User: The target is the BetR domain protein from Lactobacillales.

Target sequence: MDGRLLKAKIVIKGMKIEEFLTKANEYGKLDRSKYYRVLRGEDEFDRSEILTISKTLDLSDNEMLDIFFKQEVS

Starting nanobody: DVQLVESGGGLVQPGGSLRLSCAASGFTDNGYYMGWFRQAPGKEREFIGTIDWELNLAWYAVSEKGRFTISRDNSKNTLYLQMNSLRPEDTAVYYCARKKGIRSPRYVDYWGQGTLVTVSS

Structure prediction before any mutation:
Amino acid sequence: MDGRLLKAKIVIKGMKIEEFLTKANEYGKLDRSKYYRVLRGEDEFDRSEILTISKTLDLSDNEMLDIFFKQEVS
Amino acid sequence: DVQLVESGGGLVQPGGSLRLSCAASGFTDNGYYMGWFRQAPGKEREFIGTIDWELNLAWYAVSEKGRFTISRDNSKNTLYLQMNSLRPEDTAVYYCARKKGIRSPRYVDYWGQGTLVTVSS
Repeated sequence: MDGRLLKAKIVIKGMKIEEFLTKANEYGKLDRSKYYRVLRGEDEFDRSEILTISKTLDLSDNEMLDIFFKQEVS
Repeated sequence: DVQLVESGGGLVQPGGSLRLSCAASGFTDNGYYMGWFRQAPGKEREFIGTIDWELNLAWYAVSEKGRFTISRDNSKNTLYLQMNSLRPEDTAVYYCARKKGIRSPRYVDYWGQGTLVTVSS
């Protein structure tokens, strides 16, 4: 996944990371420790967490694919 | 109970094509990922690609470079892997999977038994 793009989307929505995590947990479960492990490349989000983040940031399908599923175009 | 049964494996020449199927049963909703992995002799299982069944959105490992296409037929509860321009390096046992996560095998809930694909001249 593209952690820089995820952080950029949070900033575009006018949130600091802690505000984002608080708001995400209103839609579903997103553990702070899990969030940072994934950004360090030590874990990955599951489907529930991806949908929670996508709702929190109002991501389109393309934005969701670009952030979480990063496919290199050949 | 959830059951996944792969089929369509076999021997194919380099440059050839093959379509794998995964018949799924026992699912109660569409809110899951399905995906394909492969395991070559002496190697760890390697991620190929994933589809969000509900959204019908697919994504692939970078290494595949557009040779593989994942699709599904919701009316038949069947996942497909279309493989083109096959190379000897594609020789492996291919597994379909129902999964919670994007790439890691540790987030797989259910594995099929696998189907062998051999690419050799």

All structures and binding changes here are computed predictions, not measurements.

The first step makes two replacements in the binder, L57R and R103K, numbering sequentially along each chain. L57 rests against target D61, and R103 hydrogen-bonds through its backbone to target E44. What's the pair likely to do to binding?

Expert: Likely nothing, so the parent sequence, meaning the best design so far, stays. R57 hydrogen-bonds to target N62 and touches L65, while K103 keeps the backbone bond, which presumably needs no particular side chain.

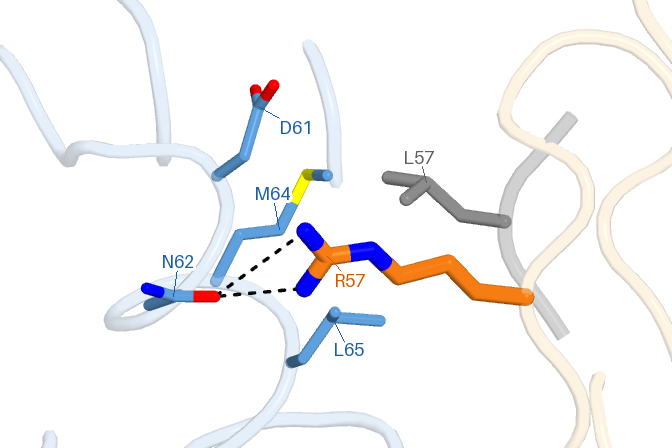
L57R near target D61, N62, M64 and L65, with the old side chain gray, the new one orange and target residues blue. In every panel, a dashed line is a polar contact in that particular model; the text counts only contacts that most of the models share.

User: Binder I102 touches target I50, F68 and F69, and its backbone bonds to E44. Tighter or looser binding after I102V?

Expert: Neither, really, in the prediction, so I102 stays. Valine keeps only the E44 bond and the F69 contact, suggesting that the others add little.

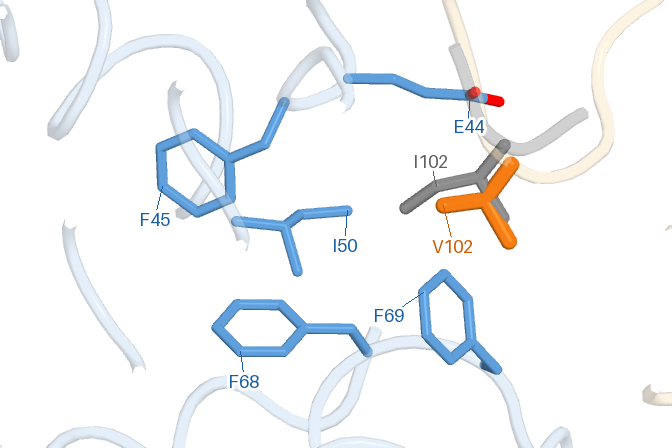
I102V near target E44, I50, F68 and F69.

User: Like I102, binder S104 makes a backbone hydrogen bond to target E44. Does I102F with S104T improve binding?

Expert: No, predicted binding is far worse, and both are dropped. No reliable bound arrangement emerges. Phenylalanine may be too bulky there, but either replacement could be responsible.

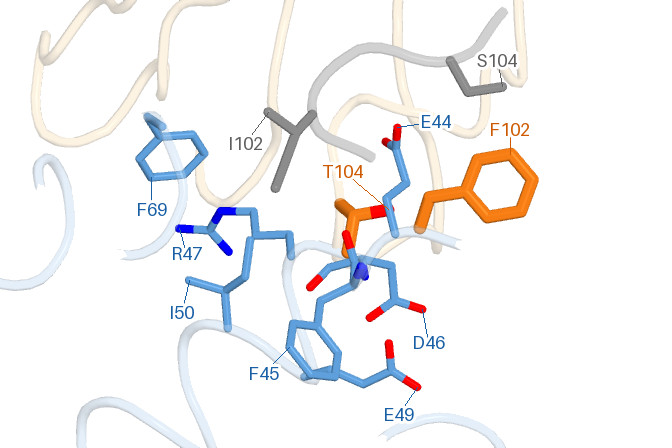
I102F and S104T laid onto the parent's pose, near target E44, F45, I50 and F69.

User: Binder Y33 lies against target R47 and F69. Does binding go down after Y33Q?

Expert: Yes, it is predicted to go down, so Y33 stays. The variant's contacts are uncertain, but flexible, polar glutamine probably cannot replace a flat ring's packing against arginine and phenylalanine.

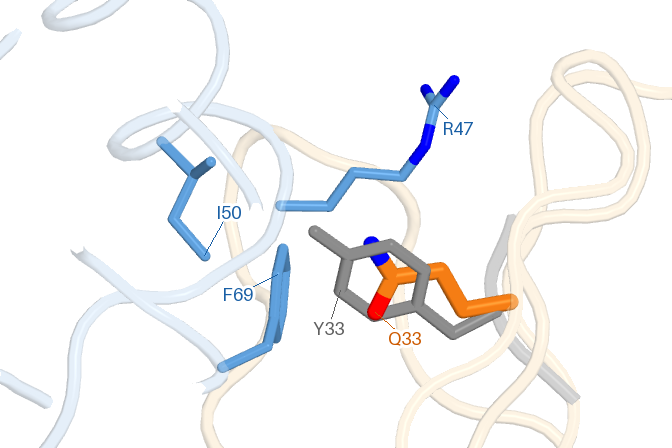
Y33Q laid onto the parent's pose, near target R47, I50 and F69.

User: Y33N replaces the same ring, together with A58T at a binder position lacking steady target contact. Does this tend to improve or spoil binding?

Expert: It is expected to spoil it badly, and neither is kept. The binder cannot be placed with confidence. Losing the ring is a plausible cause, though A58T may contribute.

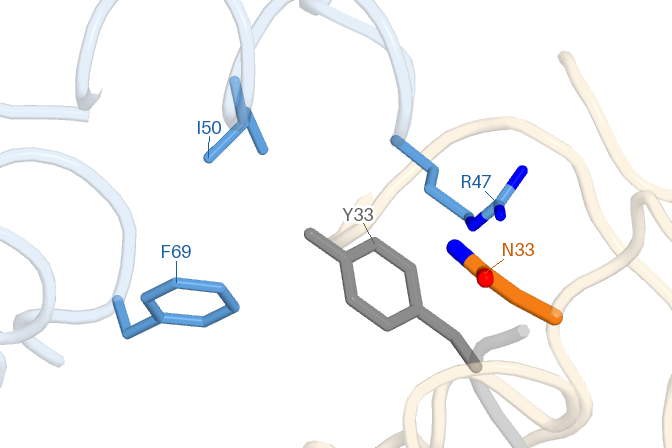
Y33N near target R47, I50 and F69.

User: Next come Y33P and K100R. Binder K100 shares a backbone-to-backbone hydrogen bond with target R47. Is it correct that this variant outperforms the parent sequence?

Expert: Incorrect; it is predicted to underperform by a wide margin and is discarded. There is no dependable complex to inspect. Proline removes both the aromatic ring and a backbone hydrogen-bond donor, which could explain the loss, although this step doesn't separate the replacements.

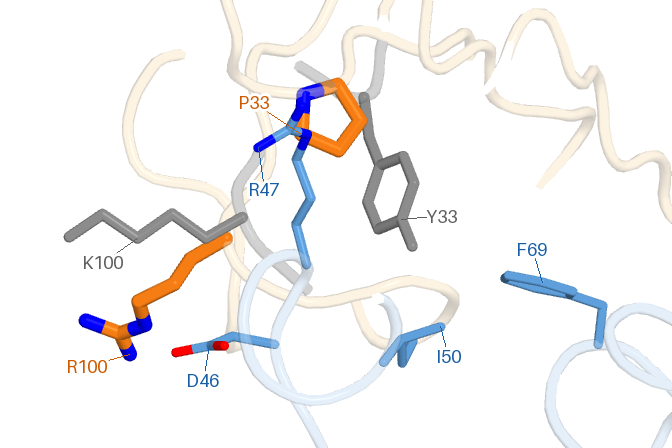
Y33P and K100R near target D46, R47, I50 and F69.

User: Binder I102 and R103 both hold target E44 through their backbones. What's I102F with R103N likely to do to binding?

Expert: Likely diminish it greatly, so the parent sequence stands. The contacts are unresolved. Both variants containing F102 fare badly, which hints at crowding, but I102F never appears alone.

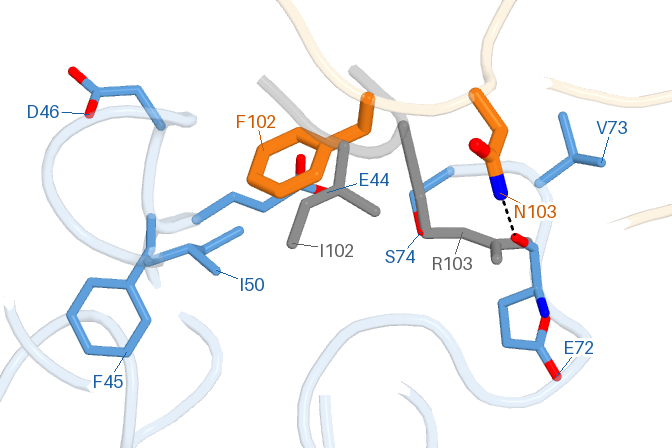
I102F and R103N near target E44, F45, I50 and E72.

User: Binder G31 only grazes target R47. Tighter or looser after G31S?

Expert: Neither, as modelled, and glycine stays. Serine also just brushes R47, so its hydroxyl seems to add nothing useful.

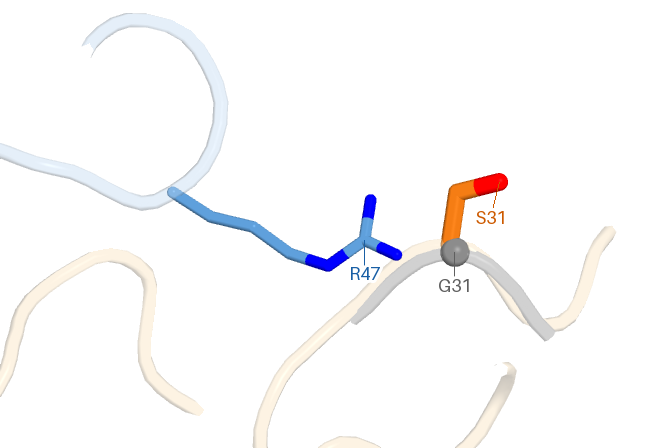
G31S near target R47.

User: Back to binder K100, with its backbone bond to target R47. Does K100E improve binding?

Expert: No, it makes predicted binding worse and is set aside. The binding geometry is uncertain. Glutamate could in principle make the same backbone bond, so the trouble may be its negative charge near target D46.

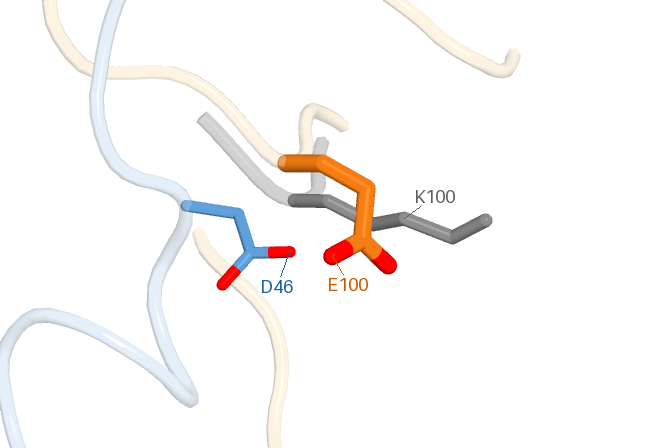
K100E near target D46.

User: Binder L57 still rests on target D61. After L57F, does binding go down?

Expert: No, predicted binding goes up instead, and L57F enters the parent sequence. F57 lies against target M64, L65 and F69. Elsewhere, binder R103 gains contact with target E72, and binder I102 loses target F68. The ring probably covers this hydrophobic patch better than the smaller leucine or the charged arginine.

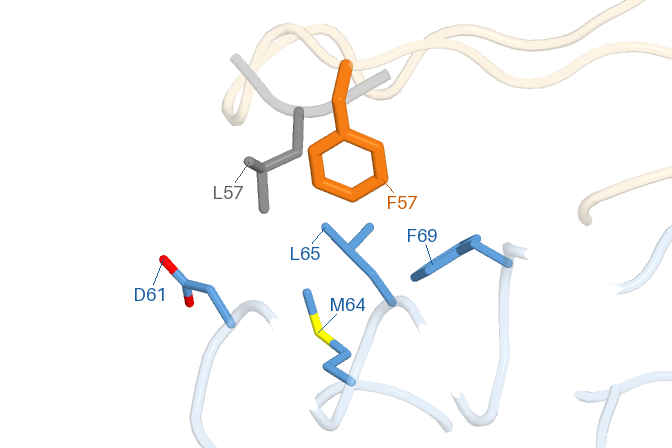
L57F near target D61, M64, L65 and F69.

User: Binder Y32 makes only glancing contact with target R47. Would Y32D tend to improve or spoil binding?

Expert: It is predicted to spoil it severely, so Y32 stays. No trustworthy pose emerges, and the faint original contact doesn't explain the loss. The tyrosine may support the binding loops, or the added charge may be unwelcome.

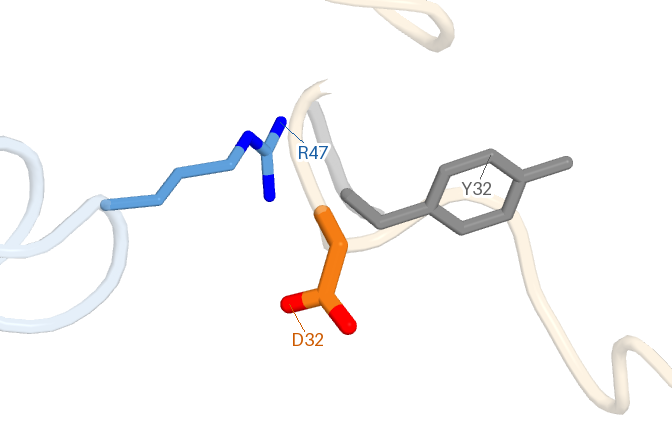
Y32D near target R47.

User: Binder Y107 hydrogen-bonds to target D43 and leans on E44. Is it correct that Y107V outperforms the parent sequence?

Expert: Incorrect; its computed binding is far weaker, and Y107 stays. The new contacts can't be assigned, but short, nonpolar valine probably supplies neither the hydrogen bond nor the ring's broad surface.

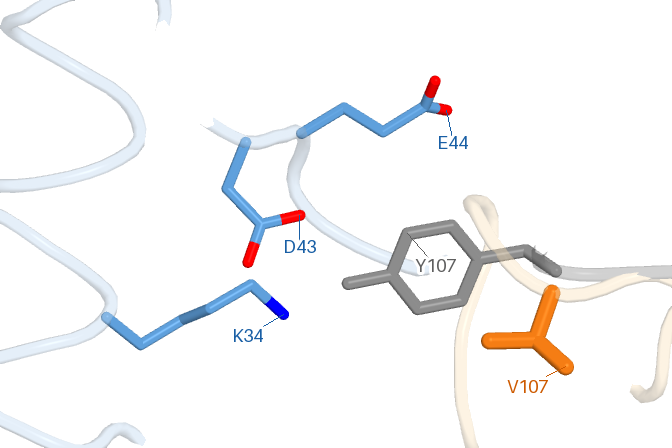
Y107V laid onto the parent's pose, near target K34, D43 and E44.

User: Binder Y33 touches target R47 and F69, while binder A58 has no steady partner. What's Y33F with A58L likely to do to binding?

Expert: Likely enhance it greatly, and both join the parent sequence. F33 keeps the same partners, and L58 just brushes target F69. Binder F57 gains target D61 and binder W59 gains target K70, while binder I102 and R103 lose target I50 and E72, respectively.

These shifts don't clearly explain so large a gain, and neither replacement can be credited alone. Still, the results at position 33 suggest that the ring matters and its hydroxyl is dispensable.

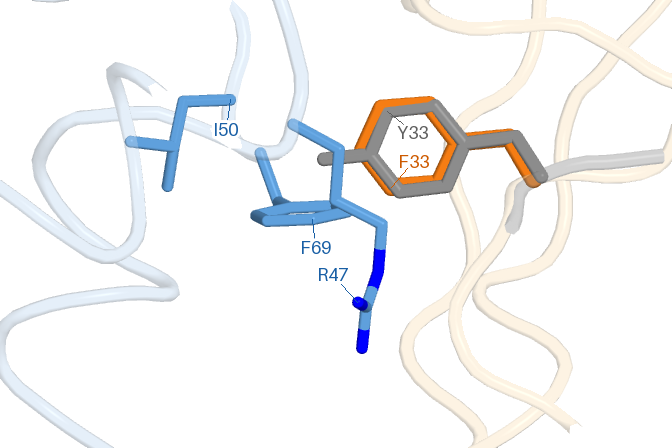
Y33F near target R47, I50 and F69.

User: Binder W59 now lies against target F69, K70 and Q71. Tighter or looser after W59S?

Expert: Much tighter, by prediction, so W59S is carried forward. Serine still touches target F69 and hydrogen-bonds to its backbone, and binder I102 regains target I50. A small polar side chain may let the surfaces settle together while satisfying a backbone group that tryptophan leaves unpaired.

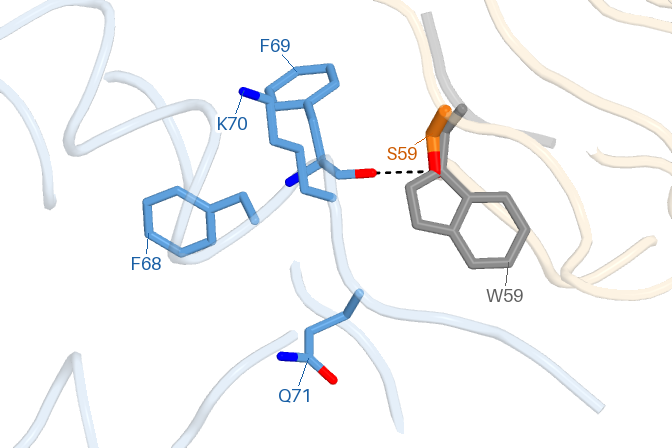
W59S near target F68, F69, K70 and Q71.

User: Binder G31 skims target R47, and binder K100 bonds to that residue's backbone. Does G31S with K100R improve binding?

Expert: No, it's roughly neutral in the prediction, and neither is kept. Both contacts persist, and arginine preserves the positive charge. This tolerance points to proline as the likelier problem in the earlier Y33P and K100R pair.

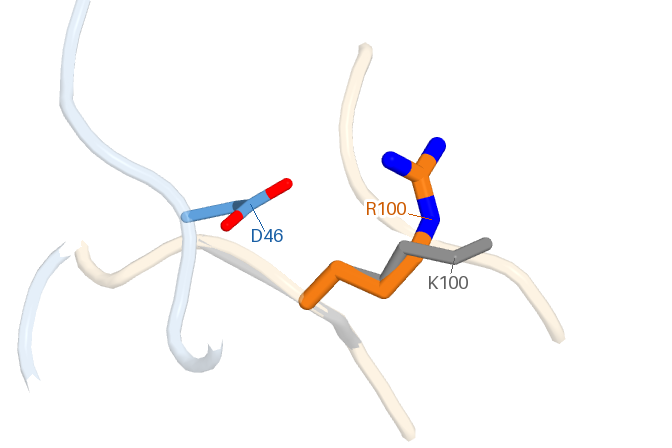
K100R near target D46.

User: G31Y puts a large ring at that same lightly touching binder position. Does binding go down?

Expert: No, predicted binding stays level, and the parent sequence is unchanged. Even tyrosine hardly reaches target R47, so position 31 probably sits at the rim with room to spare.

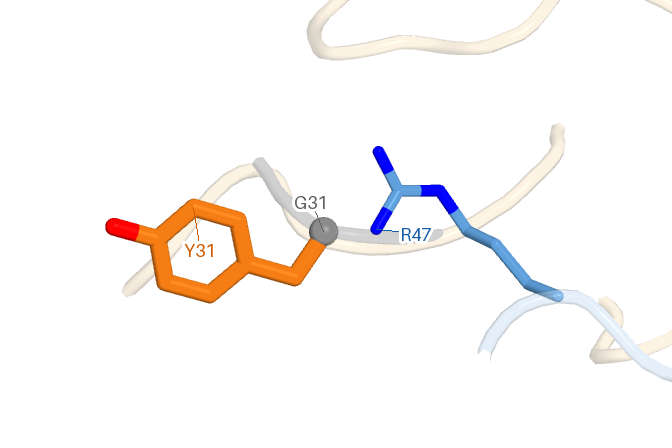
G31Y near target R47.

User: Which design comes out best, and what does this target want from a binder?

Expert: The best carries Y33F, L57F, A58L and W59S. It is predicted to bind far better than the start, with a confidently modelled interface.

Final sequence: DVQLVESGGGLVQPGGSLRLSCAASGFTDNGYFMGWFRQAPGKEREFIGTIDWELNFLSYAVSEKGRFTISRDNSKNTLYLQMNSLRPEDTAVYYCARKKGIRSPRYVDYWGQGTLVTVSS

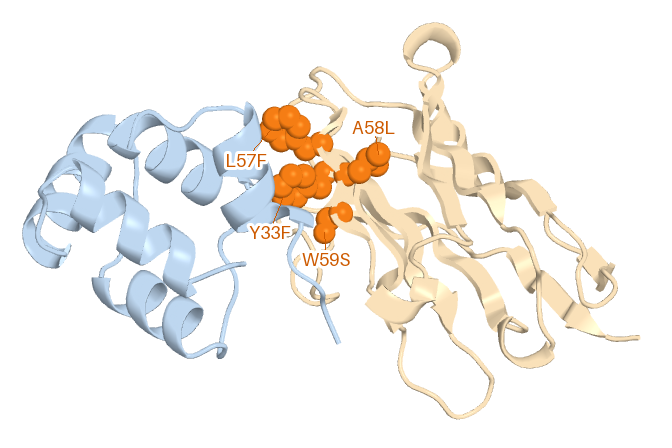
The final complex, with the target pale blue, the binder pale orange and side chains that differ from the start as orange spheres.

The predictions favor well-fitted nonpolar groups around target F69: an aromatic ring at binder 33, also meeting target R47 and I50; phenylalanine at 57, covering target D61, M64 and L65; and isoleucine or valine at 102. At binder 59, they favor a small serine that bonds to the target backbone over a bulky tryptophan.

Polar contacts complete the modelled interface. Binder D52 and E54 form salt bridges with target R47, as binder R106 does with target D43, though no step tests them. Binder Y107 hydrogen-bonds to target K34 and D43. The binder backbone holds target R47 from position 100, where lysine or arginine suits, and target E44 from positions 102 to 104. Binder 31 tolerates glycine, serine or tyrosine.

In the binder, the predictions argue against losing the aromatic rings at 32, 33 or 107, against a negative charge at 100 and, less certainly, against phenylalanine at 102.